Substitutions in a minibinder against a bacterial HIT domain-containing protein

The starting design was a helical minibinder of 80 residues, modelled against a bacterial HIT domain-containing protein. All structures and binding effects described here were computed, and none was measured.

Target sequence: MSEDFYCDEVFSGKTPVNKVIETDHVLAYYHTKPFYPIHIVAVPKRHISSLLTLQESDNETLLELLGVIKQVAAMVTEKYGACRVSTNLGDYQDSKHLHWHIYFGEPLR

Starting design: SAVIKRELQELIEAFKNADPNMVSQFYVIQMALKVARKKLIAEGGGKSPLLKEIDALAEKVQASIEKYYKENPEDLKSHQ

Predicted starting complex, target first:
Amino acid sequence: MSEDFYCDEVFSGKTPVNKVIETDHVLAYYHTKPFYPIHIVAVPKRHISSLLTLQESDNETLLELLGVIKQVAAMVTEKYGACRVSTNLGDYQDSKHLHWHIYFGEPLR
Amino acid sequence: SAVIKRELQELIEAFKNADPNMVSQFYVIQMALKVARKKLIAEGGGKSPLLKEIDALAEKVQASIEKYYKENPEDLKSHQ
């Protein structure tokens, strides 16, 4: 069984999401179970397990991903005055598909 | 102010059209209401009828968030 929520549920269309930006290789959308009042994830459309498993063949996708992250972070900062950007590794990853959190506010829980 | 009144009408419509199964939509509306409230108070509108309207919608939005987690309690356990 895949531990890849994004491929299995989001990109398959099984779980509809509130999209922010979509490019050829990247999707950014509001987190379905947010930990912060403003909580967006930016995700490559193909499977890359984590930041630690990036290969040279991923460089084009990574640059596109960074561009999307920058655009979303700029939007959040403009609207709310600040944001944080993070990606989790290892046991902090709930899904073993590279995803970046772009978020603002105090933790909801 | 006219800007804040327009923003509030947009948030009322967003709430009316929100999917109750997409809790993020309620949090986005809630945060926008907090920003609008701050702007109104900064303009000296602490006694404005708009403040009462903002707070009334915020109460409805908060109730929708609480209803979501009452029906989906496992979602409170999501990791960061």
């Amino acid at each position: 069984m895949s531990e890849d929520f994004y491929c299995d549920e989001v990109f398959s269309g099984k779980t509809p999401v509130n999209k922010v930006i979509e490019t050829d290789h990247v999707l950014a959308y509001y987190h379905t179970k947010p930990f912060y009042p403003i909580h967006i994830v930016a995700v490559p459309k193909r499977h890359i397990s984590s930041l630690l498993t990036l290969q040279e063949s991923d460089n084009e996708t990574l640059l596109e991903l960074l561009g999307v992250i920058k655009q979303v972070a700029a939007m959040v900062t403009e609207k709310y005055g600040a944001c944080r950007v993070s990606t989790n590794l290892g046991d902090y990853q709930d899904s073993k598909h590279l995803h970046w959190h772009i978020y603002f506010g105090e933790p909801l829980r | 102010s006219a800007v804040i009144k327009r923003e509030l009408q947009e948030l009322i419509e967003a709430f009316k059209n929100a999917d109750p199964n997409m809790v993020s939509q309620f949090y986005v509306i809630q945060m926008a209401l907090k920003v609008a409230r701050k702007k109104l108070i900064a303009e000296g509108g602490g006694k404005s009828p708009l403040l009462k309207e903002i707070d009334a919608l915020a109460e409805k939005v908060q109730a929708s968030i609480e209803k979501y987690y009452k029906e989906n309690p496992e979602d409170l356990k999501s990791h960061q």

The binder's second helix supplied much of the interface. Its Val23 and Tyr27 rested on target Pro34, its Val28 on target Tyr30, and its Met31 and Val35 on target Tyr80. Just before that helix, binder Met22 lay against target Pro16 and Val17. Near the C-terminus, binder Asp75, Leu76 and Gln80 met target Lys33, Arg109 and Phe35, respectively. Each step modified the parent sequence, meaning the best binder up to that point.

Step 1 made p.Lys77Thr in the fourth helix, where the lysine only grazed target Arg109. Computed binding was essentially unchanged, and the parent sequence stayed. Threonine grazed the same arginine, suggesting that neither side chain contributed much.

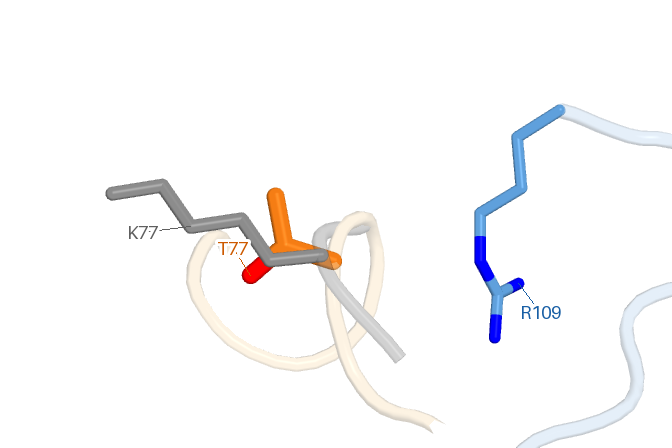
Binder p.Lys77Thr beside target Arg109, with the old side chain gray, the new one orange and the target residue blue. Each close-up shows one of several predicted models, with close polar atoms joined by dashes; the text follows the consensus of the predictions, so the two can differ.

Step 2 combined p.Leu76Phe and p.Lys77Arg. The leucine's backbone had hydrogen-bonded to target Arg109, which the lysine brushed. The variant scored about level with the parent sequence and was set aside. Binder Phe76 kept the bond and also leaned on the arginine, while binder Arg77 found no lasting partner. A backbone bond can plausibly survive a change of side chain.

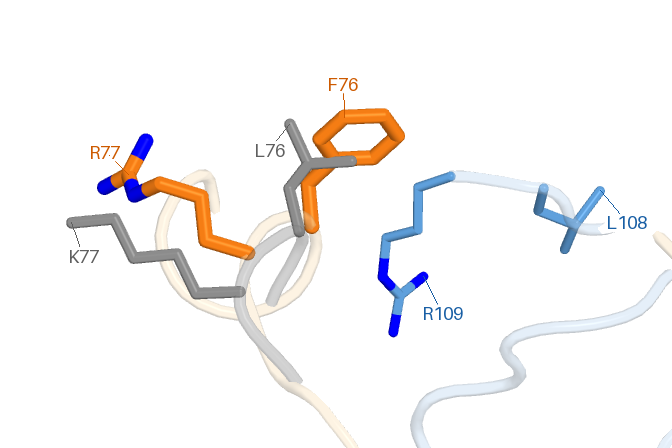
Binder p.Leu76Phe and p.Lys77Arg with target Leu108 and Arg109.

Step 3 paired p.Asp75Leu with p.Leu76Val, replacing a salt-bridge partner of target Lys33 and the leucine bonded to target Arg109. Computed binding went down, and the pair was dropped. The binder could no longer be placed reliably. Losing the charge pair may have mattered, as may valine's poor fit to helices.

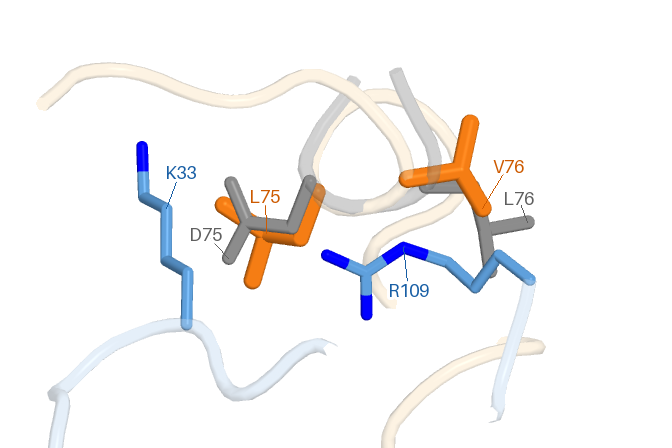
Binder p.Asp75Leu and p.Leu76Val with target Lys33 and Arg109.

Step 4 introduced p.Ser24Gln and p.Gln25Ser in the second helix. The serine had skimmed target Asn18, Tyr30, His31 and Pro34, and the glutamine only Asn18. Predicted binding was stronger, and this became the parent sequence. Binder Gln24 settled against target Tyr30, Thr32 and Pro34, and binder Ser25 hydrogen-bonded to target Asn18, although binder Met22 left target Pro16. The swap probably matched each side chain's length to the space available.

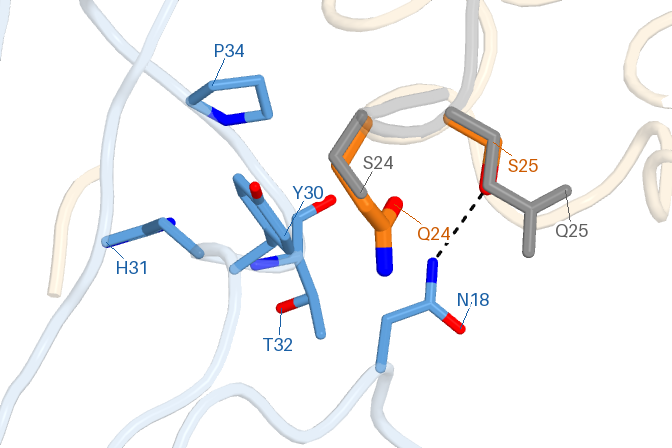
Binder p.Ser24Gln and p.Gln25Ser with target Asn18, Tyr30, His31, Thr32 and Pro34.

Step 5, p.Gln24Asn, shortened the side chain lying on target Tyr30, Thr32 and Pro34. It scored below the parent sequence and was not kept. Of those partners, asparagine retained only Tyr30, while binder Met22 regained target Pro16. Since both side chains end in an amide, glutamine's extra reach seemed to matter.

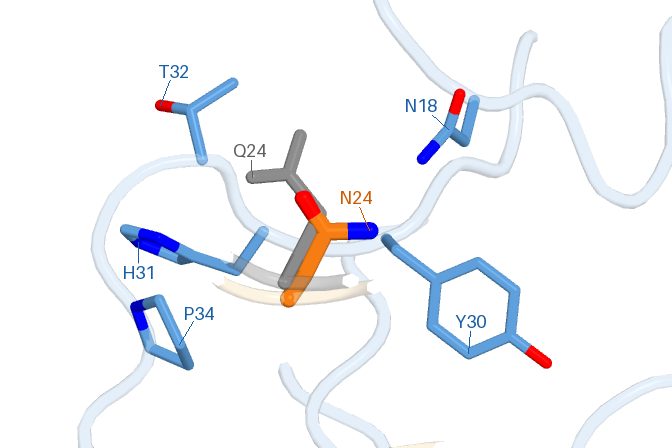
Binder p.Gln24Asn near target Tyr30, Thr32 and Pro34.

Step 6 made p.His79Asn in the binder's tail, where histidine lay against target Asp94 and hydrogen-bonded to it. Computed binding held steady, so histidine stayed. Asparagine rested on target Phe35 instead, perhaps trading one modest contact for another.

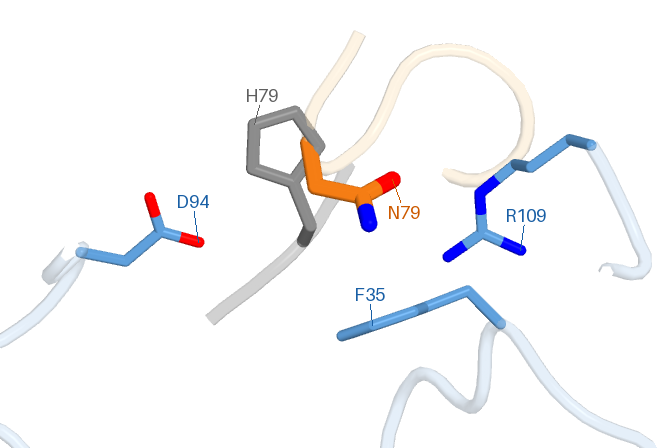
Binder p.His79Asn with target Phe35, Asp94 and Arg109, the old binder superposed on the new pose.

Step 7 joined p.Gln24Lys with p.Gln80His. The first glutamine touched target Tyr30, Thr32 and Pro34, and the second now sat on target His31. A large predicted loss ruled the pair out, and no dependable binding geometry emerged. A positive charge at the closely packed binder position 24 may have been costly, but the histidine could also have been responsible.

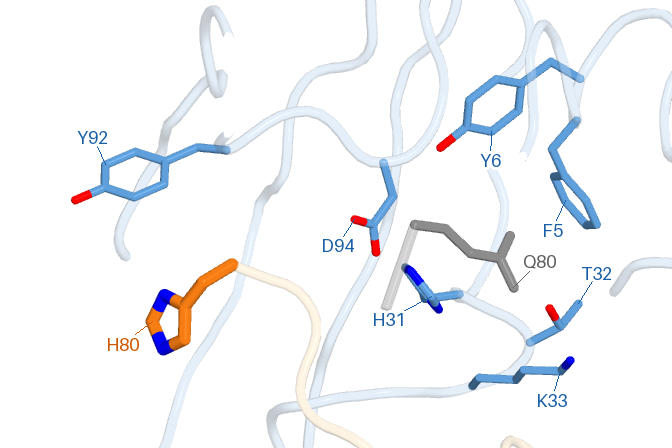
Binder p.Gln80His near target His31, Lys33, Tyr92 and Asp94, the variant superposed on the earlier pose.

Step 8 tested p.Met22Gly and p.Tyr27Gln. Methionine had contacted target Val17, while tyrosine spanned target Pro34, Pro37 and Leu108. The variant scored far below the parent sequence and was discarded. Its position on the target was uncertain. Both substitutions removed nonpolar surface facing nonpolar partners, a likely cost that could not be divided between them.

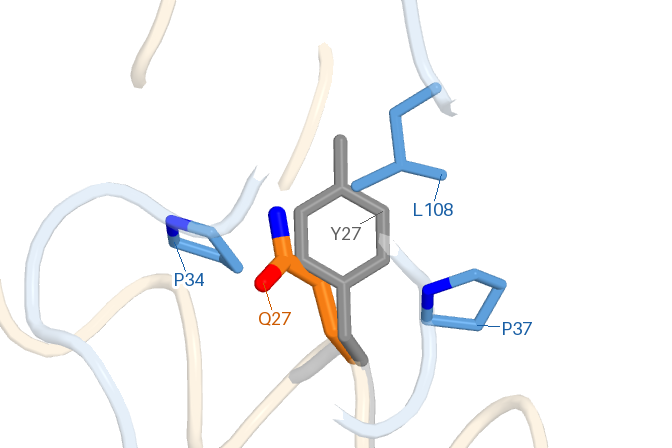
Binder p.Tyr27Gln with target Pro34, Pro37 and Leu108, the variant overlaid on the earlier pose.

Step 9 was p.Leu76Arg, at a leucine that in this parent sequence only brushed target Arg109. There was no appreciable predicted change, and leucine remained. The new arginine hydrogen-bonded to that residue through the backbone, again suggesting that the side chain here mattered little.

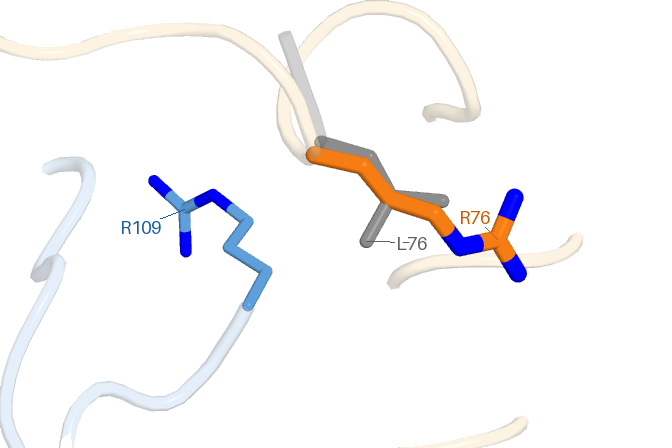
Binder p.Leu76Arg beside target Arg109.

Step 10 applied p.Val23Lys and p.Val35Leu to the valines resting on target Pro34 and Tyr80, respectively. Predicted binding was much weaker, and both valines stayed. There was no trustworthy placement from which to read contacts. Lysine may have suited the nonpolar proline ring poorly, or the larger leucine may have crowded the tyrosine.

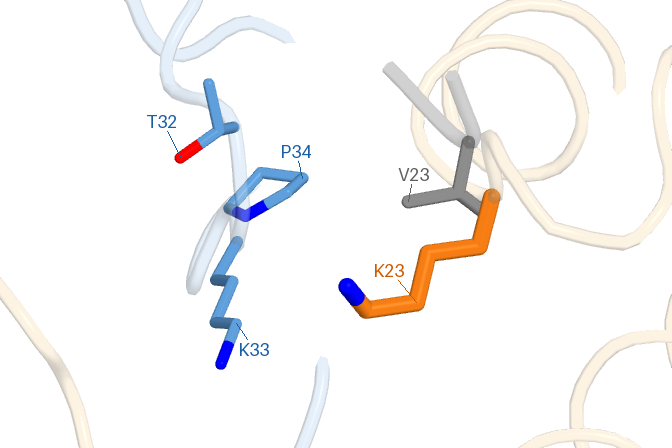
Binder p.Val23Lys with target Thr32, Lys33 and Pro34.

Step 11 brought together p.Ser25Thr and p.Met31Leu. Serine had hydrogen-bonded to target Asn18, and methionine nestled among target Pro37, Ile38, Tyr80 and Phe104. Computed binding went down sharply, and the pair was rejected. The arrangement of the complex was unresolved. Both substitutions add branching, which might have disturbed either the hydrogen bond or the hydrophobic fit of the flexible methionine.

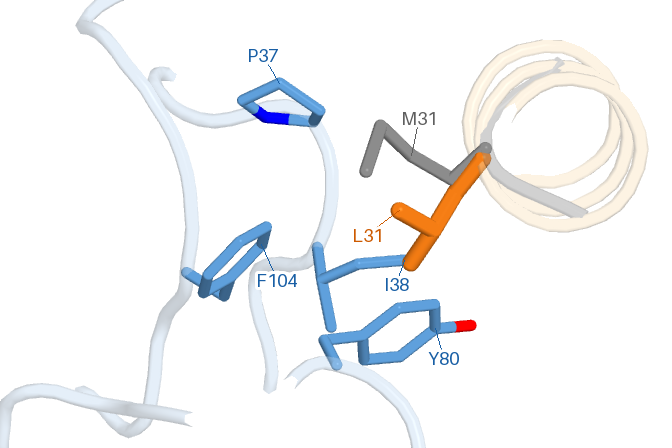
Binder p.Met31Leu with target Pro37, Ile38, Tyr80 and Phe104, the variant superposed on the earlier pose.

Step 12, p.Gln24Ser, put the original serine in place of the glutamine touching target Tyr30, Thr32 and Pro34. The result was a predicted loss, so glutamine stayed. Serine merely skimmed target Tyr30, His31 and Pro34. Binder Ser25 lost its bond to target Asn18 and binder Val35 left target Tyr80, though binder Met22 recovered target Pro16. This suggested that the glutamine helped seat the whole helix and had contributed in step 4.

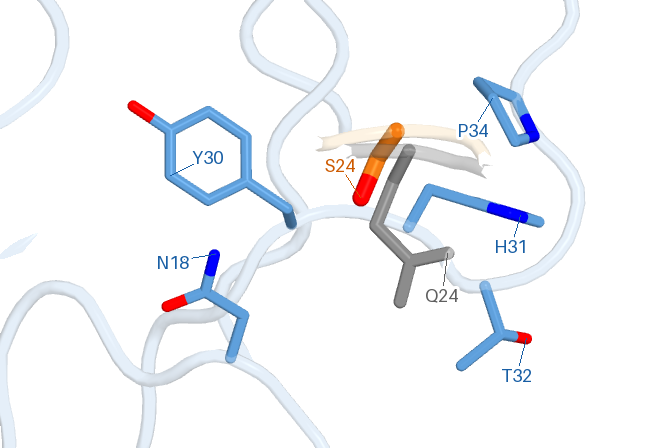
Binder p.Gln24Ser with target Asn18, Tyr30, His31, Thr32 and Pro34.

Step 13 combined p.Met22Gln and p.Asp75Trp, at the methionine on target Val17 and the aspartate paired with target Lys33. The variant scored far below the parent sequence and was dropped. It could not be positioned with confidence. Tryptophan cannot form the salt bridge and glutamine is a more polar neighbour for valine, so either could have hurt.

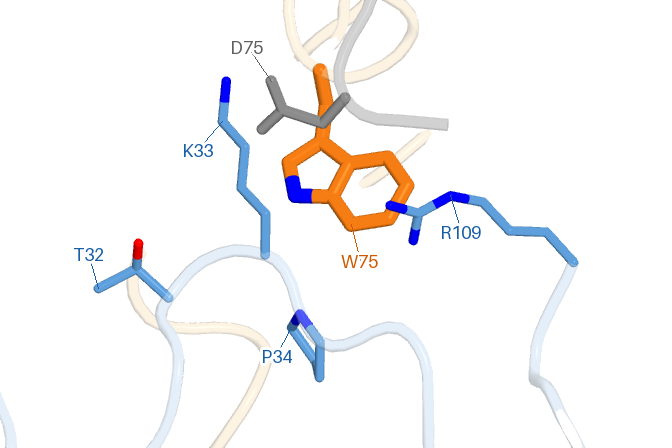
Binder p.Asp75Trp with target Thr32, Lys33, Pro34 and Arg109.

Step 14 made p.Ala32Asp in the second helix, where alanine had no consistent target contact. Computed binding went up, and the substitution was carried forward. Aspartate formed a salt bridge with target Lys79 and a hydrogen bond with target Tyr80, and binder Met22 again reached target Pro16. The carboxylate apparently engaged polar groups on a target helix that alanine could not use.

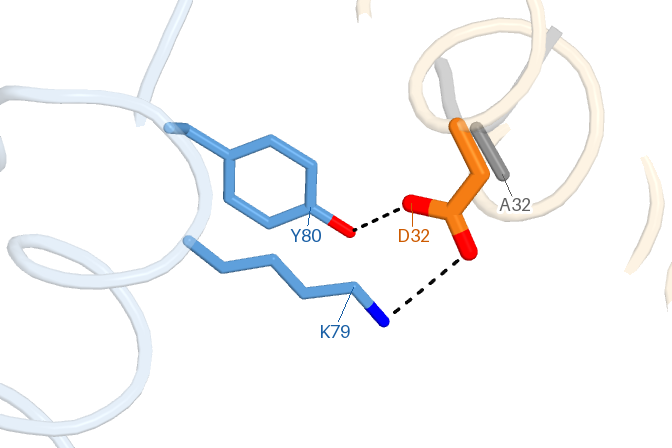
Binder p.Ala32Asp with target Lys79 and Tyr80.

Step 15 paired p.Tyr27Met with p.Asp32Val. Tyrosine had covered target Pro34, Pro37 and Leu108, and aspartate had engaged target Lys79 and Tyr80. Predicted binding was far weaker, and the parent sequence stood. Methionine kept only target Leu108, valine scarcely reached target Tyr80, and binder Gln24 lost target Pro34. The missing ring and the missing carboxylate were both plausible causes.

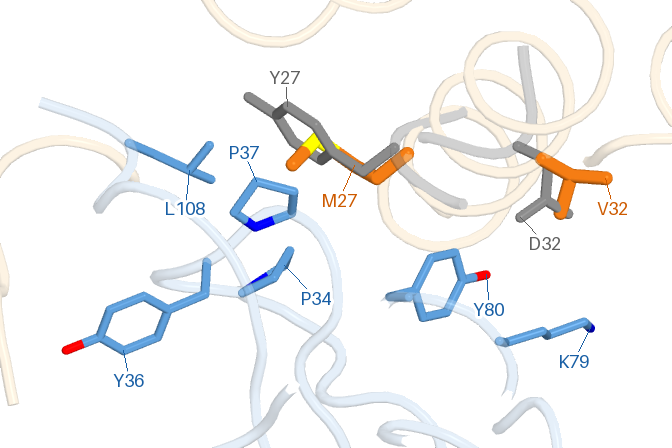
Binder p.Tyr27Met and p.Asp32Val near target Pro34, Pro37, Lys79, Tyr80 and Leu108.

Step 16 introduced p.Ser25Asn and p.Gln80Met. Serine hydrogen-bonded to target Asn18, while the terminal glutamine by now only grazed target Phe35, Asn88, Tyr92 and Asp94. The pair gave a predicted gain and was kept. Asparagine preserved the hydrogen bond, and methionine lay among target Phe35, Tyr36, His39, His101 and Tyr103. Binder Met22 again left target Pro16. A flexible nonpolar chain among aromatic rings was a likely explanation, although neither substitution was tested alone.

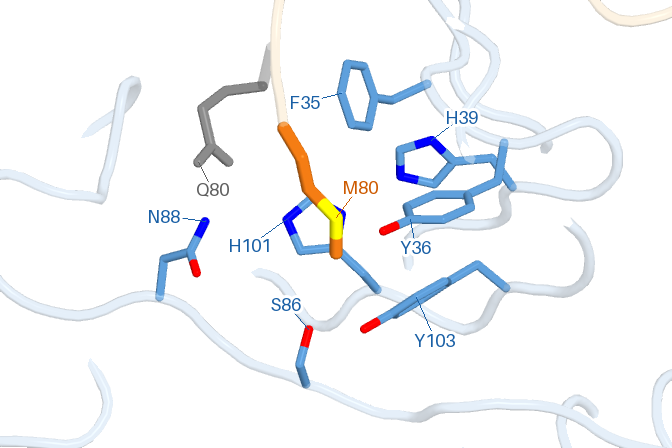
Binder p.Gln80Met near target Phe35, Tyr36, His39, His101 and Tyr103.

That variant was the best overall, differing from the start by p.Ser24Gln, p.Gln25Asn, p.Ala32Asp and p.Gln80Met. It scored far above the starting design. Its interface was predicted with confidence and also included hydrogen bonds from binder Leu76 and Ser78 to target Arg109.

Final design: SAVIKRELQELIEAFKNADPNMVQNFYVIQMDLKVARKKLIAEGGGKSPLLKEIDALAEKVQASIEKYYKENPEDLKSHM

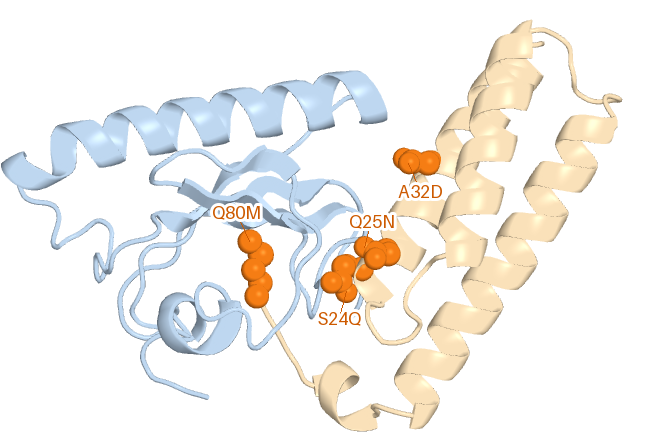
The final complex, with the target pale blue, the binder pale orange and side chains that differ from the start as orange spheres.

For this target, the predictions favored a binder helix with close nonpolar packing: Val23 and an aromatic Tyr27 over target Pro34, Val28 on target Tyr30, an unbranched Met31 among target Pro37, Ile38, Tyr80 and Phe104, and Val35 on target Tyr80. Binder Met22 extended this surface to target Val17. Support for these choices came only from contacts and paired substitutions. Single substitutions gave firmer support for glutamine's reach at binder position 24 and for aspartate at 32, facing target Lys79 and Tyr80.

The predictions also favored designs with a small hydrogen-bonding residue at binder position 25 for target Asn18, aspartate at 75 for target Lys33, and methionine at 80 for the target's aromatic cluster. Binder positions 76, 77 and 79 accepted several changes without benefit. Shortening binder residue 24 was disfavored. So were paired changes that put lysine at binder position 23 or 24, removed the ring at 27, replaced methionine at 22 or 31, or gave up the acid at 32 or 75.